# Side-chain replacements in a nanobody against an Aspergillus A/B barrel protein

The target is a stress-response A/B barrel domain-containing protein from Aspergillus, possibly a single domain of it: MPVYHIALFKLKSDADPKSVRQWQDLAHAMVGKVPGLLELQAGPPVELTAPMAKGYDMGVVVLVDYVETLATFFTHPSHDEVHELYMQVCEQGSTIGYDIEF

The starting binder is a 115-residue nanobody: EVQLVESGGGLVQAGESLRLSCAASGSGLIPLKMGWYRQPPGKQREGVAAIDIYGNTEYAESVKGRFAISKANAKNTVYLQMNSLRPEDTAVYYCKVIAGYDRYWGQGTQVTVSS

The predicted pose of the binder on its target:
């Protein structure tokens, strides 16, 4: 059964905008490198509903073919570069993850 | 708060064995992958062995056939059995845990193999 992995991030107040874009770009580039990673979309809150984002600055939705692919996704070497940028630009300890199987 | 407790390092002669252990604890910890890295004197830290939540293992080529990684799921504990040790295996060994967006490192344990 496929899974949506949904994550919400708060950016650091001094996050470098170039590093945030690089983070998004490297995350998108994981599609095609991680077996079973079907799609990844990332972006800030849309303007209309931004007040509902509760202070979160970036959302990521990942589609994988099976729940076990999530372990592959988080531990794949291509995620290491993404993780380095995550550590640079995101507040630690506030990241929300929520997974939906369908 | 997440804690990693490493043990089992020491000084041994070439050809002998050691067993390292790393116990991970913390509320809500989901260790998707646990493993061992090492840093030889004057060199960069390198991966040694890892085991994921489904039991899949990975090994560096230099340790295949000599080292075996295993885990005790109920204890969130990973073990590295190191057989046929060589002087080249001398390093500080670090436990690493990947838990989603978080990565945790142990403090390191010294392994010294004399000829």
């Amino acid at each position: 059964m496929p899974v949506y992995h949904i994550a919400l991030f708060k950016l650091k107040s001094d996050a470098d905008p170039k590093s945030v874009r690089q983070w998004q770009d490297l995350a998108h580039a994981m599609v095609g490198k991680v077996p079973g990673l079907l799609e990844l979309q990332a972006g800030p809150p849309v303007e209309l509903t931004a007040p509902m984002a509760k202070g979160y600055d970036m959302g990521v939705v990942v589609l994988v073919d099976y729940v076990e692919t999530l372990a592959t996704f988080f531990t794949h070497p291509s995620h290491d570069e993404v993780h380095e940028l995550y550590m640079q630009v995101c507040e630690q300890g506030s990241t929300i993850g929520y997974d939906i199987e369908f | 708060e997440v804690q990693l407790v490493e043990s089992g390092g020491g000084l041994v002669q070439a050809g002998e064995s050691l067993r390292l252990s790393c116990a991970a604890s913390g509320s809500g910890l989901i260790p998707l992958k646990m493993g061992w890295y090492r840093q030889p004197p004057g060199k960069q830290r390198e991966g040694v062995a890892a085991i994921d939540i489904y039991g899949n293992t990975e090994y560096a080529e230099s340790v295949k056939g000599r080292f075996a990684i295993s885990k005790a799921n109920a204890k969130n504990t990973v073990y590295l059995q190191m057989n046929s040790l060589r002087p080249e295996d001398t390093a500080v060994y670090y436990c690493k845990v990947i838990a989603g967006y978080d990565r945790y490192w142990g403090q390191g344990t010294q392994v010294t193999v004399s000829s």

Numbering is sequential along each chain and follows no antibody scheme. All structures and outcomes here are computed, and none has been measured in the laboratory.

The site combines helical residues of the target, including Phe74, Thr75, His79, Asp80, His83 and Tyr86, with the strand residues His5, Ala7 and Phe9. The binder's CDR3 supplies Ile98, Tyr101 and Arg103 to the starting interface, CDR1 supplies Leu32 and Lys33, and CDR2 supplies Tyr54. Each candidate carries replacements in the binder and is compared with the incumbent, the best design up to that point.

## Leu32→Glu/Tyr101→Pro/Arg103→Leu

With Leu32→Glu/Tyr101→Pro/Arg103→Leu, computed binding goes down sharply, and no reliable complex emerges. In the incumbent, Leu32 rests on the target's Phe74, Tyr101 reaches the strand residues, and Arg103 forms a salt bridge with Asp80. All three change chemical character at once, so the blame cannot be apportioned.

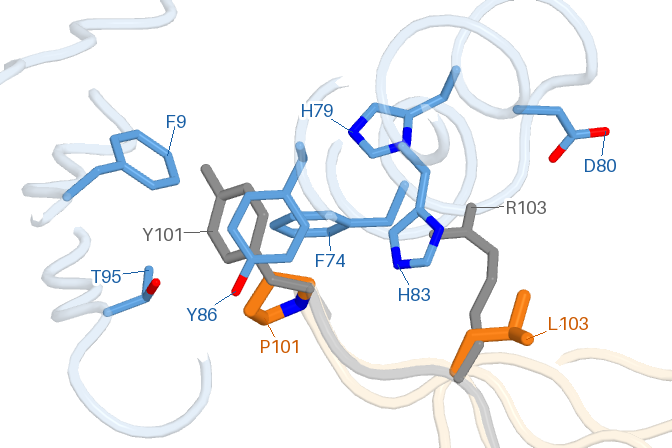
Tyr101→Pro/Arg103→Leu overlaid on the earlier pose near Phe74, Asp80 and Tyr86, with old side chains gray, new ones orange and target residues blue. Dashes in these pictures mark polar contacts in a single prediction; a bond that most other predictions lack is treated as absent in the text.

## Tyr101→Met

Tyr101→Met is predicted to impair binding severely, leaving the pose uncertain. Tyrosine hydrogen-bonds to the target's His5 and fits against Ala7, Phe9, Phe74, Tyr86 and Thr95. Methionine offers neither a ring nor a comparable hydrogen bond, which suggests that hydrophobicity alone is insufficient.

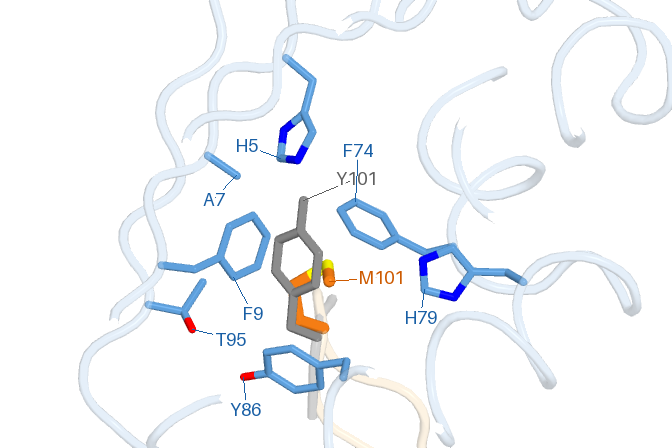
Tyr101→Met overlaid on the earlier pose, among the target's His5, Phe9 and Phe74.

## Ile53→Met

The modelled interaction gets weaker with Ile53→Met in CDR2, and the binder cannot be placed with confidence. Isoleucine only grazes the target's Ala71, too little contact to explain the loss.

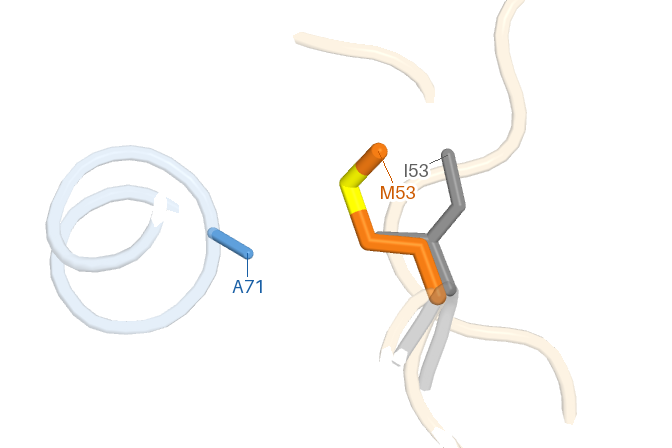
Ile53→Met beside the target's Ala71.

## Gly100→Glu

Gly100→Glu leaves computed binding essentially unchanged. Glutamate lies against the target's Phe74, which glycine only brushes, but brings its negative charge near the target's Asp99. The hydrogen bond from the binder's Tyr101 backbone to His83 also disappears. Gains and costs may cancel, and the starting design remains the incumbent.

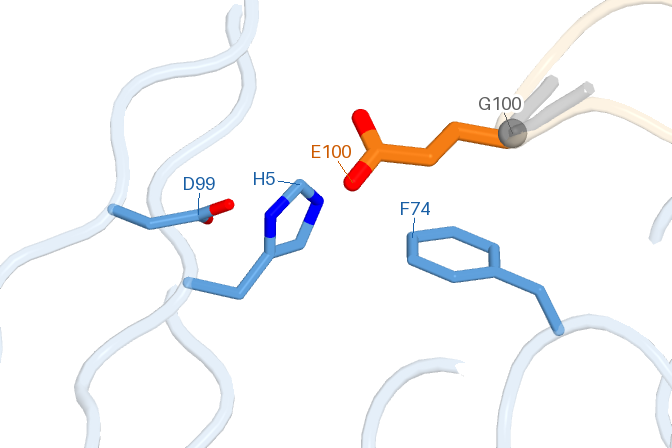
Gly100→Glu with the target's His5, Phe74 and Asp99.

## Leu32→Phe/Asp102→Glu/Arg103→Tyr

The predicted effect of Leu32→Phe/Asp102→Glu/Arg103→Tyr is positive, and this candidate becomes the incumbent. Phe32 covers the target's Ala71 as well as Phe74. Where Asp102 has no lasting contact, the longer Glu102 leans on Tyr86 and hydrogen-bonds to it and to the Gly93 backbone.

Tyr103 gives up arginine's salt bridge and its bond to the Phe74 backbone, but hydrogen-bonds to His79 and Asp80 and stays against His83. Any of the three replacements may contribute to the gain.

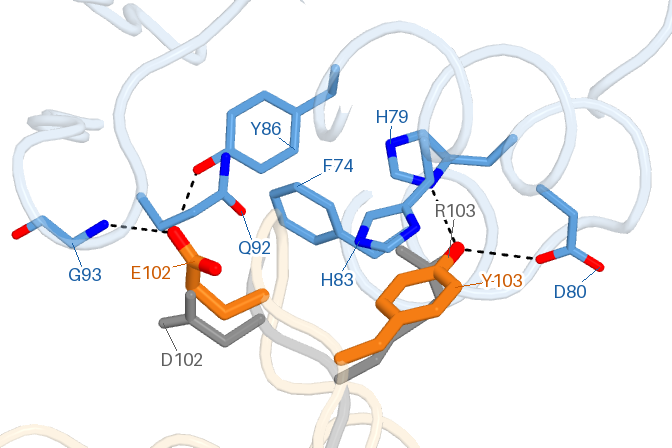
Arg103→Tyr/Asp102→Glu with the target's His79, Asp80, His83, Tyr86 and Gly93.

## Gly100→Ser

Gly100→Ser makes the candidate much less likely to bind, by the model. Serine settles against the target's Phe74, whereas glycine only skims Phe74 and His79. These contacts do not explain the drop, particularly since the larger glutamate is tolerated in the starting design.

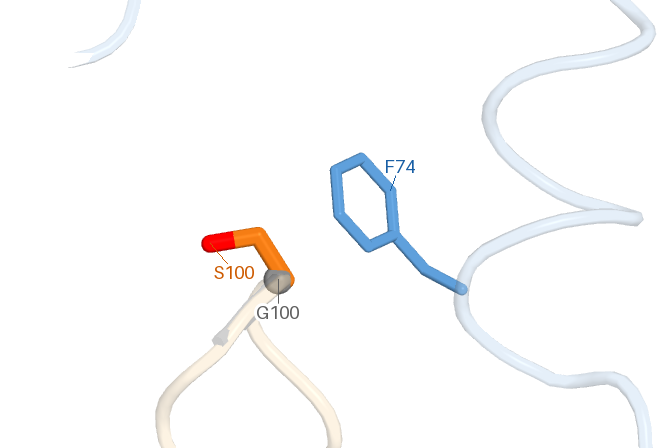
Gly100→Ser next to the target's Phe74.

## Tyr54→Lys

Tyr54→Lys has a roughly neutral predicted effect and is not retained. Lysine keeps tyrosine's contact with the target's Glu68, with no salt bridge evident, and loses Ala71. The binder's Ile98 also parts from Thr75. A ring at position 54 thus appears dispensable.

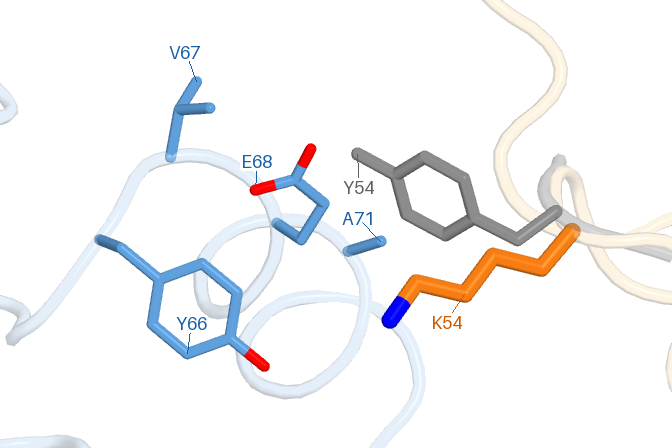
Tyr54→Lys near the target's Glu68 and Ala71.

## Tyr101→Asn

Under Tyr101→Asn the modelled interaction gets far weaker, with no dependable pose. Asparagine can form hydrogen bonds, but is probably too short and polar to replace a ring that both reaches the target's His5 and contacts Phe9 and Phe74.

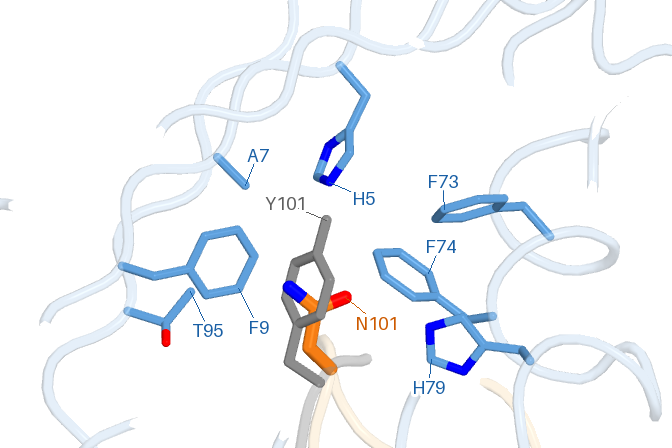
Tyr101→Asn overlaid on the earlier pose, near the target's His5, Phe9 and Phe74.

## Lys33→Gln/Tyr101→Arg/Tyr103→Arg

Computed binding falls steeply for Lys33→Gln/Tyr101→Arg/Tyr103→Arg, and the model finds no convincing arrangement. The candidate alters the lysine lying against the target's Thr75 and removes both interface tyrosines of CDR3. A charge in the largely nonpolar pocket around position 101 is a plausible cause, though it is not isolated.

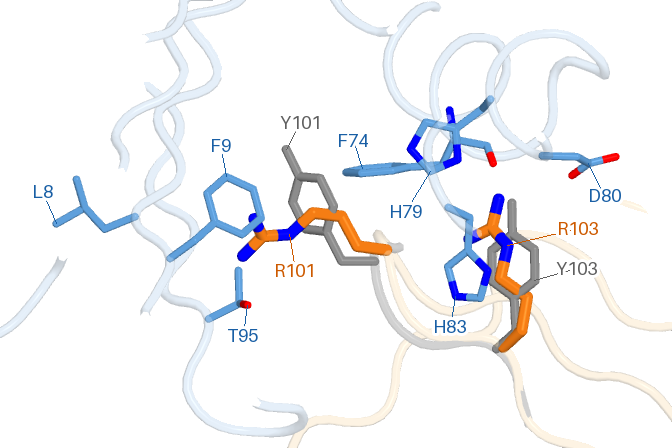
Tyr101→Arg/Tyr103→Arg overlaid on the earlier pose, with the target's Phe9, Phe74 and Asp80.

## Ile98→Pro

Ile98→Pro has a strongly negative predicted effect, and the binder's placement becomes unreliable. Isoleucine sits against the target's Thr75. Proline may fit that surface poorly or, by restricting the backbone, distort the base of CDR3.

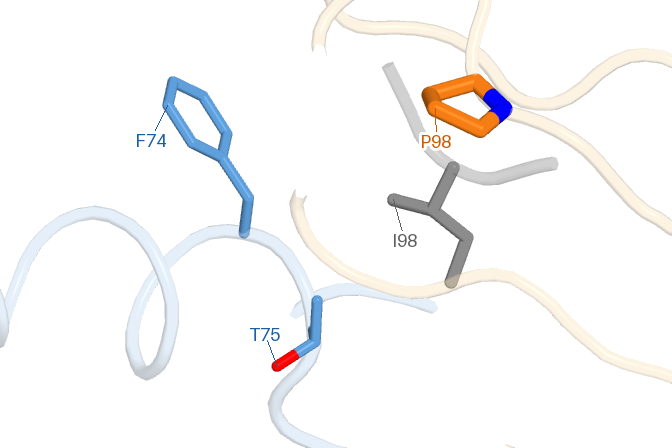
Ile98→Pro overlaid on the earlier pose, beside the target's Phe74 and Thr75.

## Gly100→Glu/Tyr101→Ile/Tyr103→Gly

By the model, Gly100→Glu/Tyr101→Ile/Tyr103→Gly is far less likely to bind, and no trustworthy complex results. Isoleucine cannot reproduce tyrosine's hydrogen bond to the target's His5, and Gly103 has no side chain for His79 or Asp80. Since Gly100→Glu alone is neutral in the starting design, the missing rings are the likelier cause.

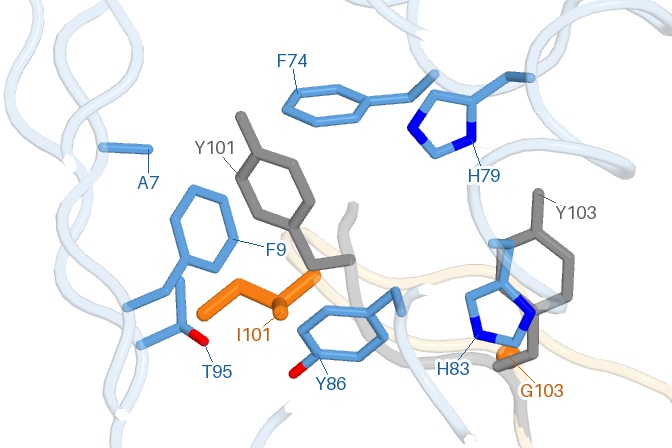
Tyr101→Ile/Tyr103→Gly overlaid on the earlier pose, with the target's Phe9, His79 and His83.

## Ile53→Ser

Ile53→Ser is predicted to impair binding. Serine, like isoleucine, makes only glancing contact with the target's Ala71, while the binder's Ile98 loses Thr75. With methionine also unfavorable, isoleucine's branched shape may help support the binder's own loops.

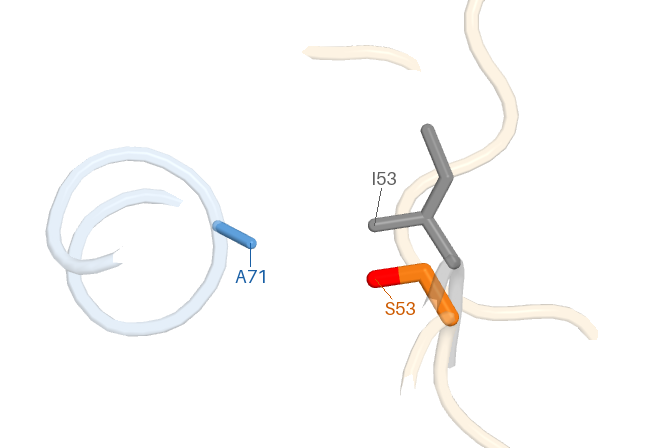
Ile53→Ser beside the target's Ala71.

## Tyr101→Trp

With Tyr101→Trp, computed binding goes up, giving a new incumbent. Tryptophan preserves the hydrogen bond to the target's His5, the backbone bond to His83, and contact with Ala7, Phe9, Phe74 and Tyr86. It gains Phe73 while giving up packing against His5 and Thr95.

Elsewhere, the binder's Ile98 now meets Phe74 and its Tyr103 rests against His79, although Tyr54 leaves Ala71. The larger indole probably fills this aromatic pocket better while still providing a hydrogen-bonding group.

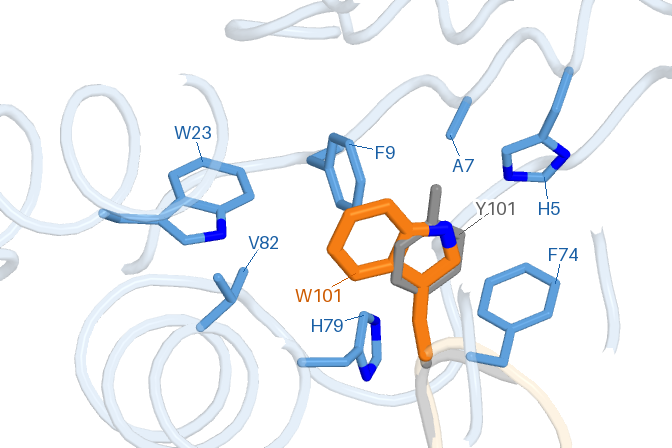
Tyr101→Trp among the target's His5, Ala7, Phe9 and Phe74.

## Tyr103→Asn

Tyr103→Asn makes the modelled interaction much weaker. Asparagine still touches the target's His83, but loses tyrosine's hydrogen bonds to His79 and Asp80, presumably for lack of reach. A new contact between the binder's Trp101 and His79 does not compensate.

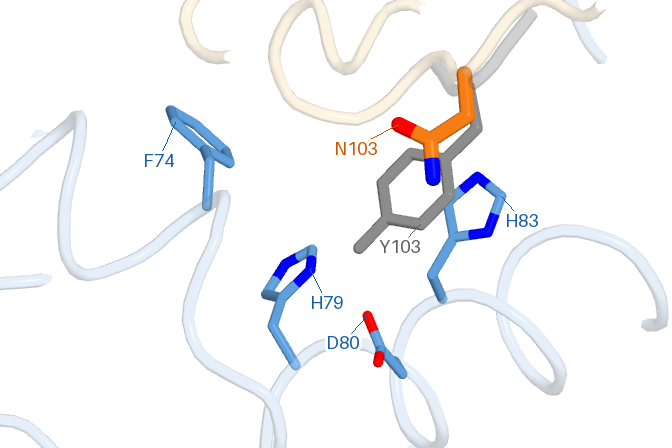
Tyr103→Asn with the target's His79, Asp80 and His83.

## Ile98→Phe

For Ile98→Phe the predicted effect is heavily negative, and no pose can be trusted. Isoleucine now nestles against the target's Phe74 and Thr75, where a ring may be too bulky. Taken with proline, this suggests a position sensitive to shape.

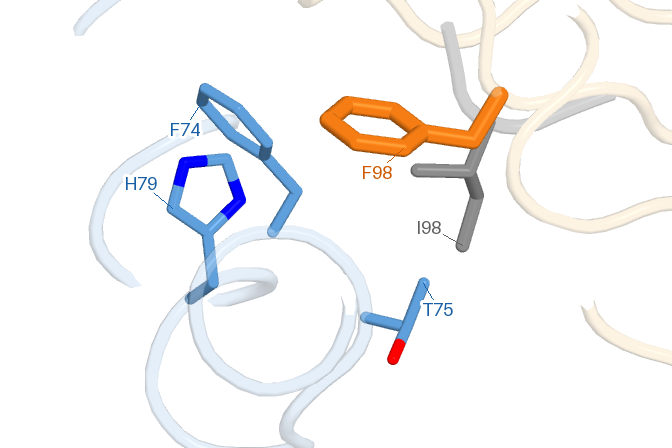
Ile98→Phe overlaid on the earlier pose, near the target's Phe74, Thr75 and His79.

## Gly100→Phe/Glu102→Asp/Tyr103→Arg

Gly100→Phe/Glu102→Asp/Tyr103→Arg sends computed binding down a long way. Phe100 presses against the target's His5 and Phe74, and Asp102 keeps the Tyr86 contacts. Arg103 regains the Asp80 salt bridge and the bond to the Phe74 backbone but loses His79, which the binder's Trp101 now touches. So well-connected an interface offers no clear explanation for the decline, and no single replacement can be blamed.

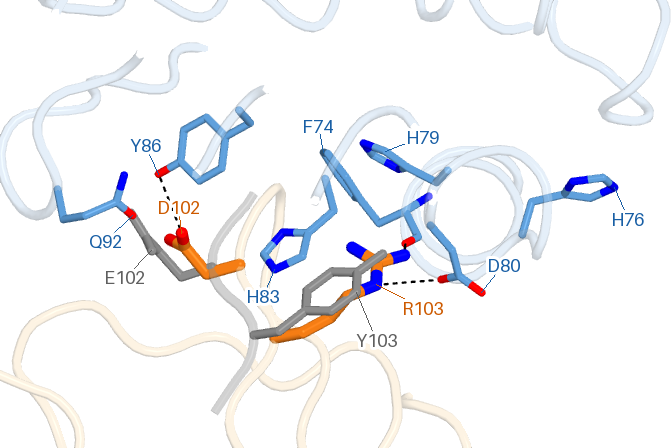
Tyr103→Arg/Glu102→Asp with the target's Phe74, His79, Asp80 and Tyr86.

## Phe32→Thr/Gly100→Glu/Tyr103→His

The candidate Phe32→Thr/Gly100→Glu/Tyr103→His is predicted to bind far more weakly and lacks a well-defined pose. Threonine offers less surface for the target's Ala71 and Phe74, glutamate may again approach Asp99, and histidine may not span His79 and Asp80. These possibilities cannot be separated.

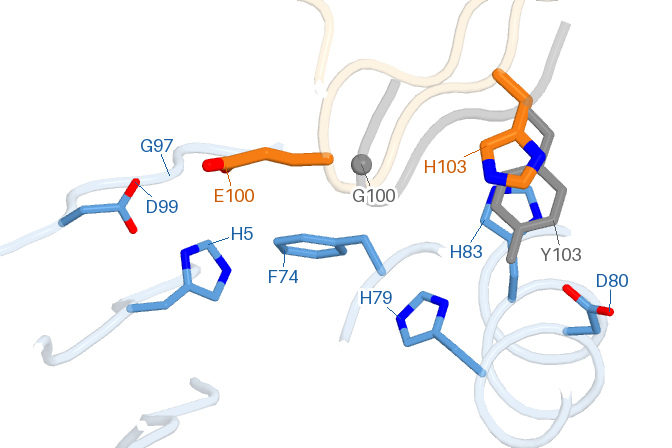
Tyr103→His/Gly100→Glu near the target's His79, Asp80 and Asp99.

## Tyr54→His/Trp101→Met/Glu102→Gln

The modelled interaction weakens greatly with Tyr54→His/Trp101→Met/Glu102→Gln, and the complex is left in doubt. The binder's contacts with the target's Glu68 and Tyr86 could both be affected. Methionine at 101 is the leading suspect, because it is very damaging alone in the starting design.

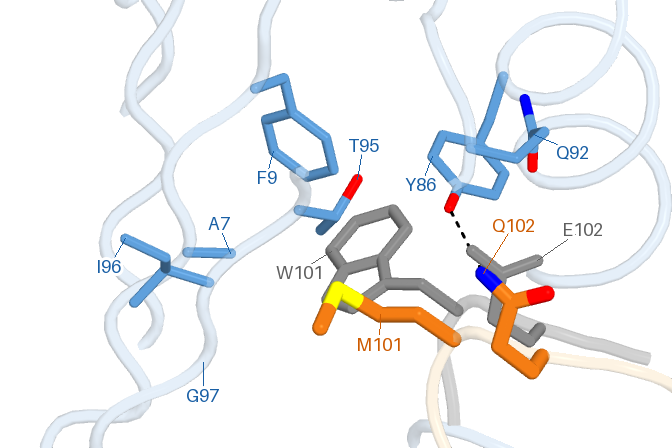
Trp101→Met/Glu102→Gln with the target's Ala7, Phe9 and Tyr86.

## Lys33→Ser/Trp101→Val/Tyr103→Asp

Lys33→Ser/Trp101→Val/Tyr103→Asp is much less likely to bind, by the model, which settles on no credible placement. Serine shortens the side chain facing the target's Thr75, valine probably underfills the aromatic pocket, and aspartate would bring a like charge toward Asp80. Each could contribute.

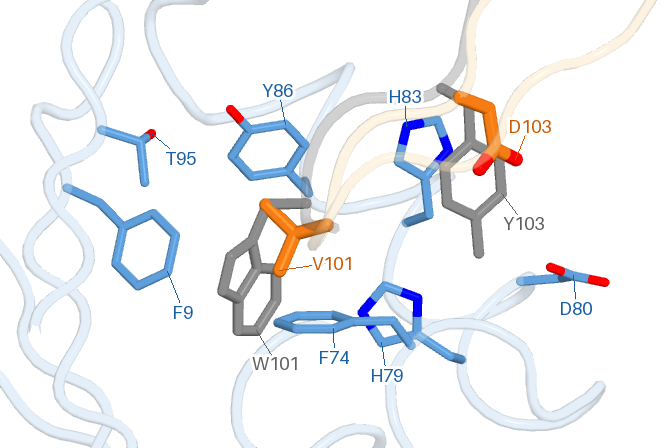
Trp101→Val/Tyr103→Asp overlaid on the earlier pose, with the target's Phe9, Phe74 and Asp80.

## The final design and what the target favors

The best design carries Leu32→Phe/Tyr101→Trp/Asp102→Glu/Arg103→Tyr. Its predicted binding is far stronger than that of the starting nanobody, and its interface is modelled with confidence.

Its sequence is: EVQLVESGGGLVQAGESLRLSCAASGSGLIPFKMGWYRQPPGKQREGVAAIDIYGNTEYAESVKGRFAISKANAKNTVYLQMNSLRPEDTAVYYCKVIAGWEYYWGQGTQVTVSS

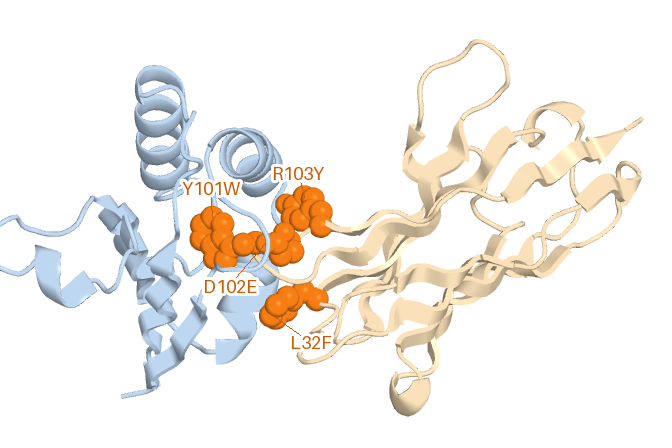
The final complex, with the target pale blue, the binder pale orange and side chains that differ from the start as orange spheres.

Above all, the predictions favor a large aromatic residue at binder position 101 that can hydrogen-bond to the target's His5 and fill the pocket of Ala7, Phe9, Phe73, Phe74 and Tyr86. Tryptophan does best, followed by tyrosine. Position 103 suits a long hydrogen-bonding side chain that reaches His79 and Asp80 while lying against His83. Tyrosine there is favored together with Glu102 at the target's Tyr86 and Phe32 over Ala71 and Phe74, although their individual shares in the gain are unknown.

Around this core, the model prefers isoleucine at binder positions 53 and 98, and nothing tried improves on Gly100. Position 54 accepts tyrosine or lysine beside the target's Glu68, while Lys33, against Thr75, is never varied alone. The predictions argue against non-aromatic residues at 101, short side chains at 103, proline or phenylalanine at 98, and serine at 100, where added contact does not translate into stronger computed binding.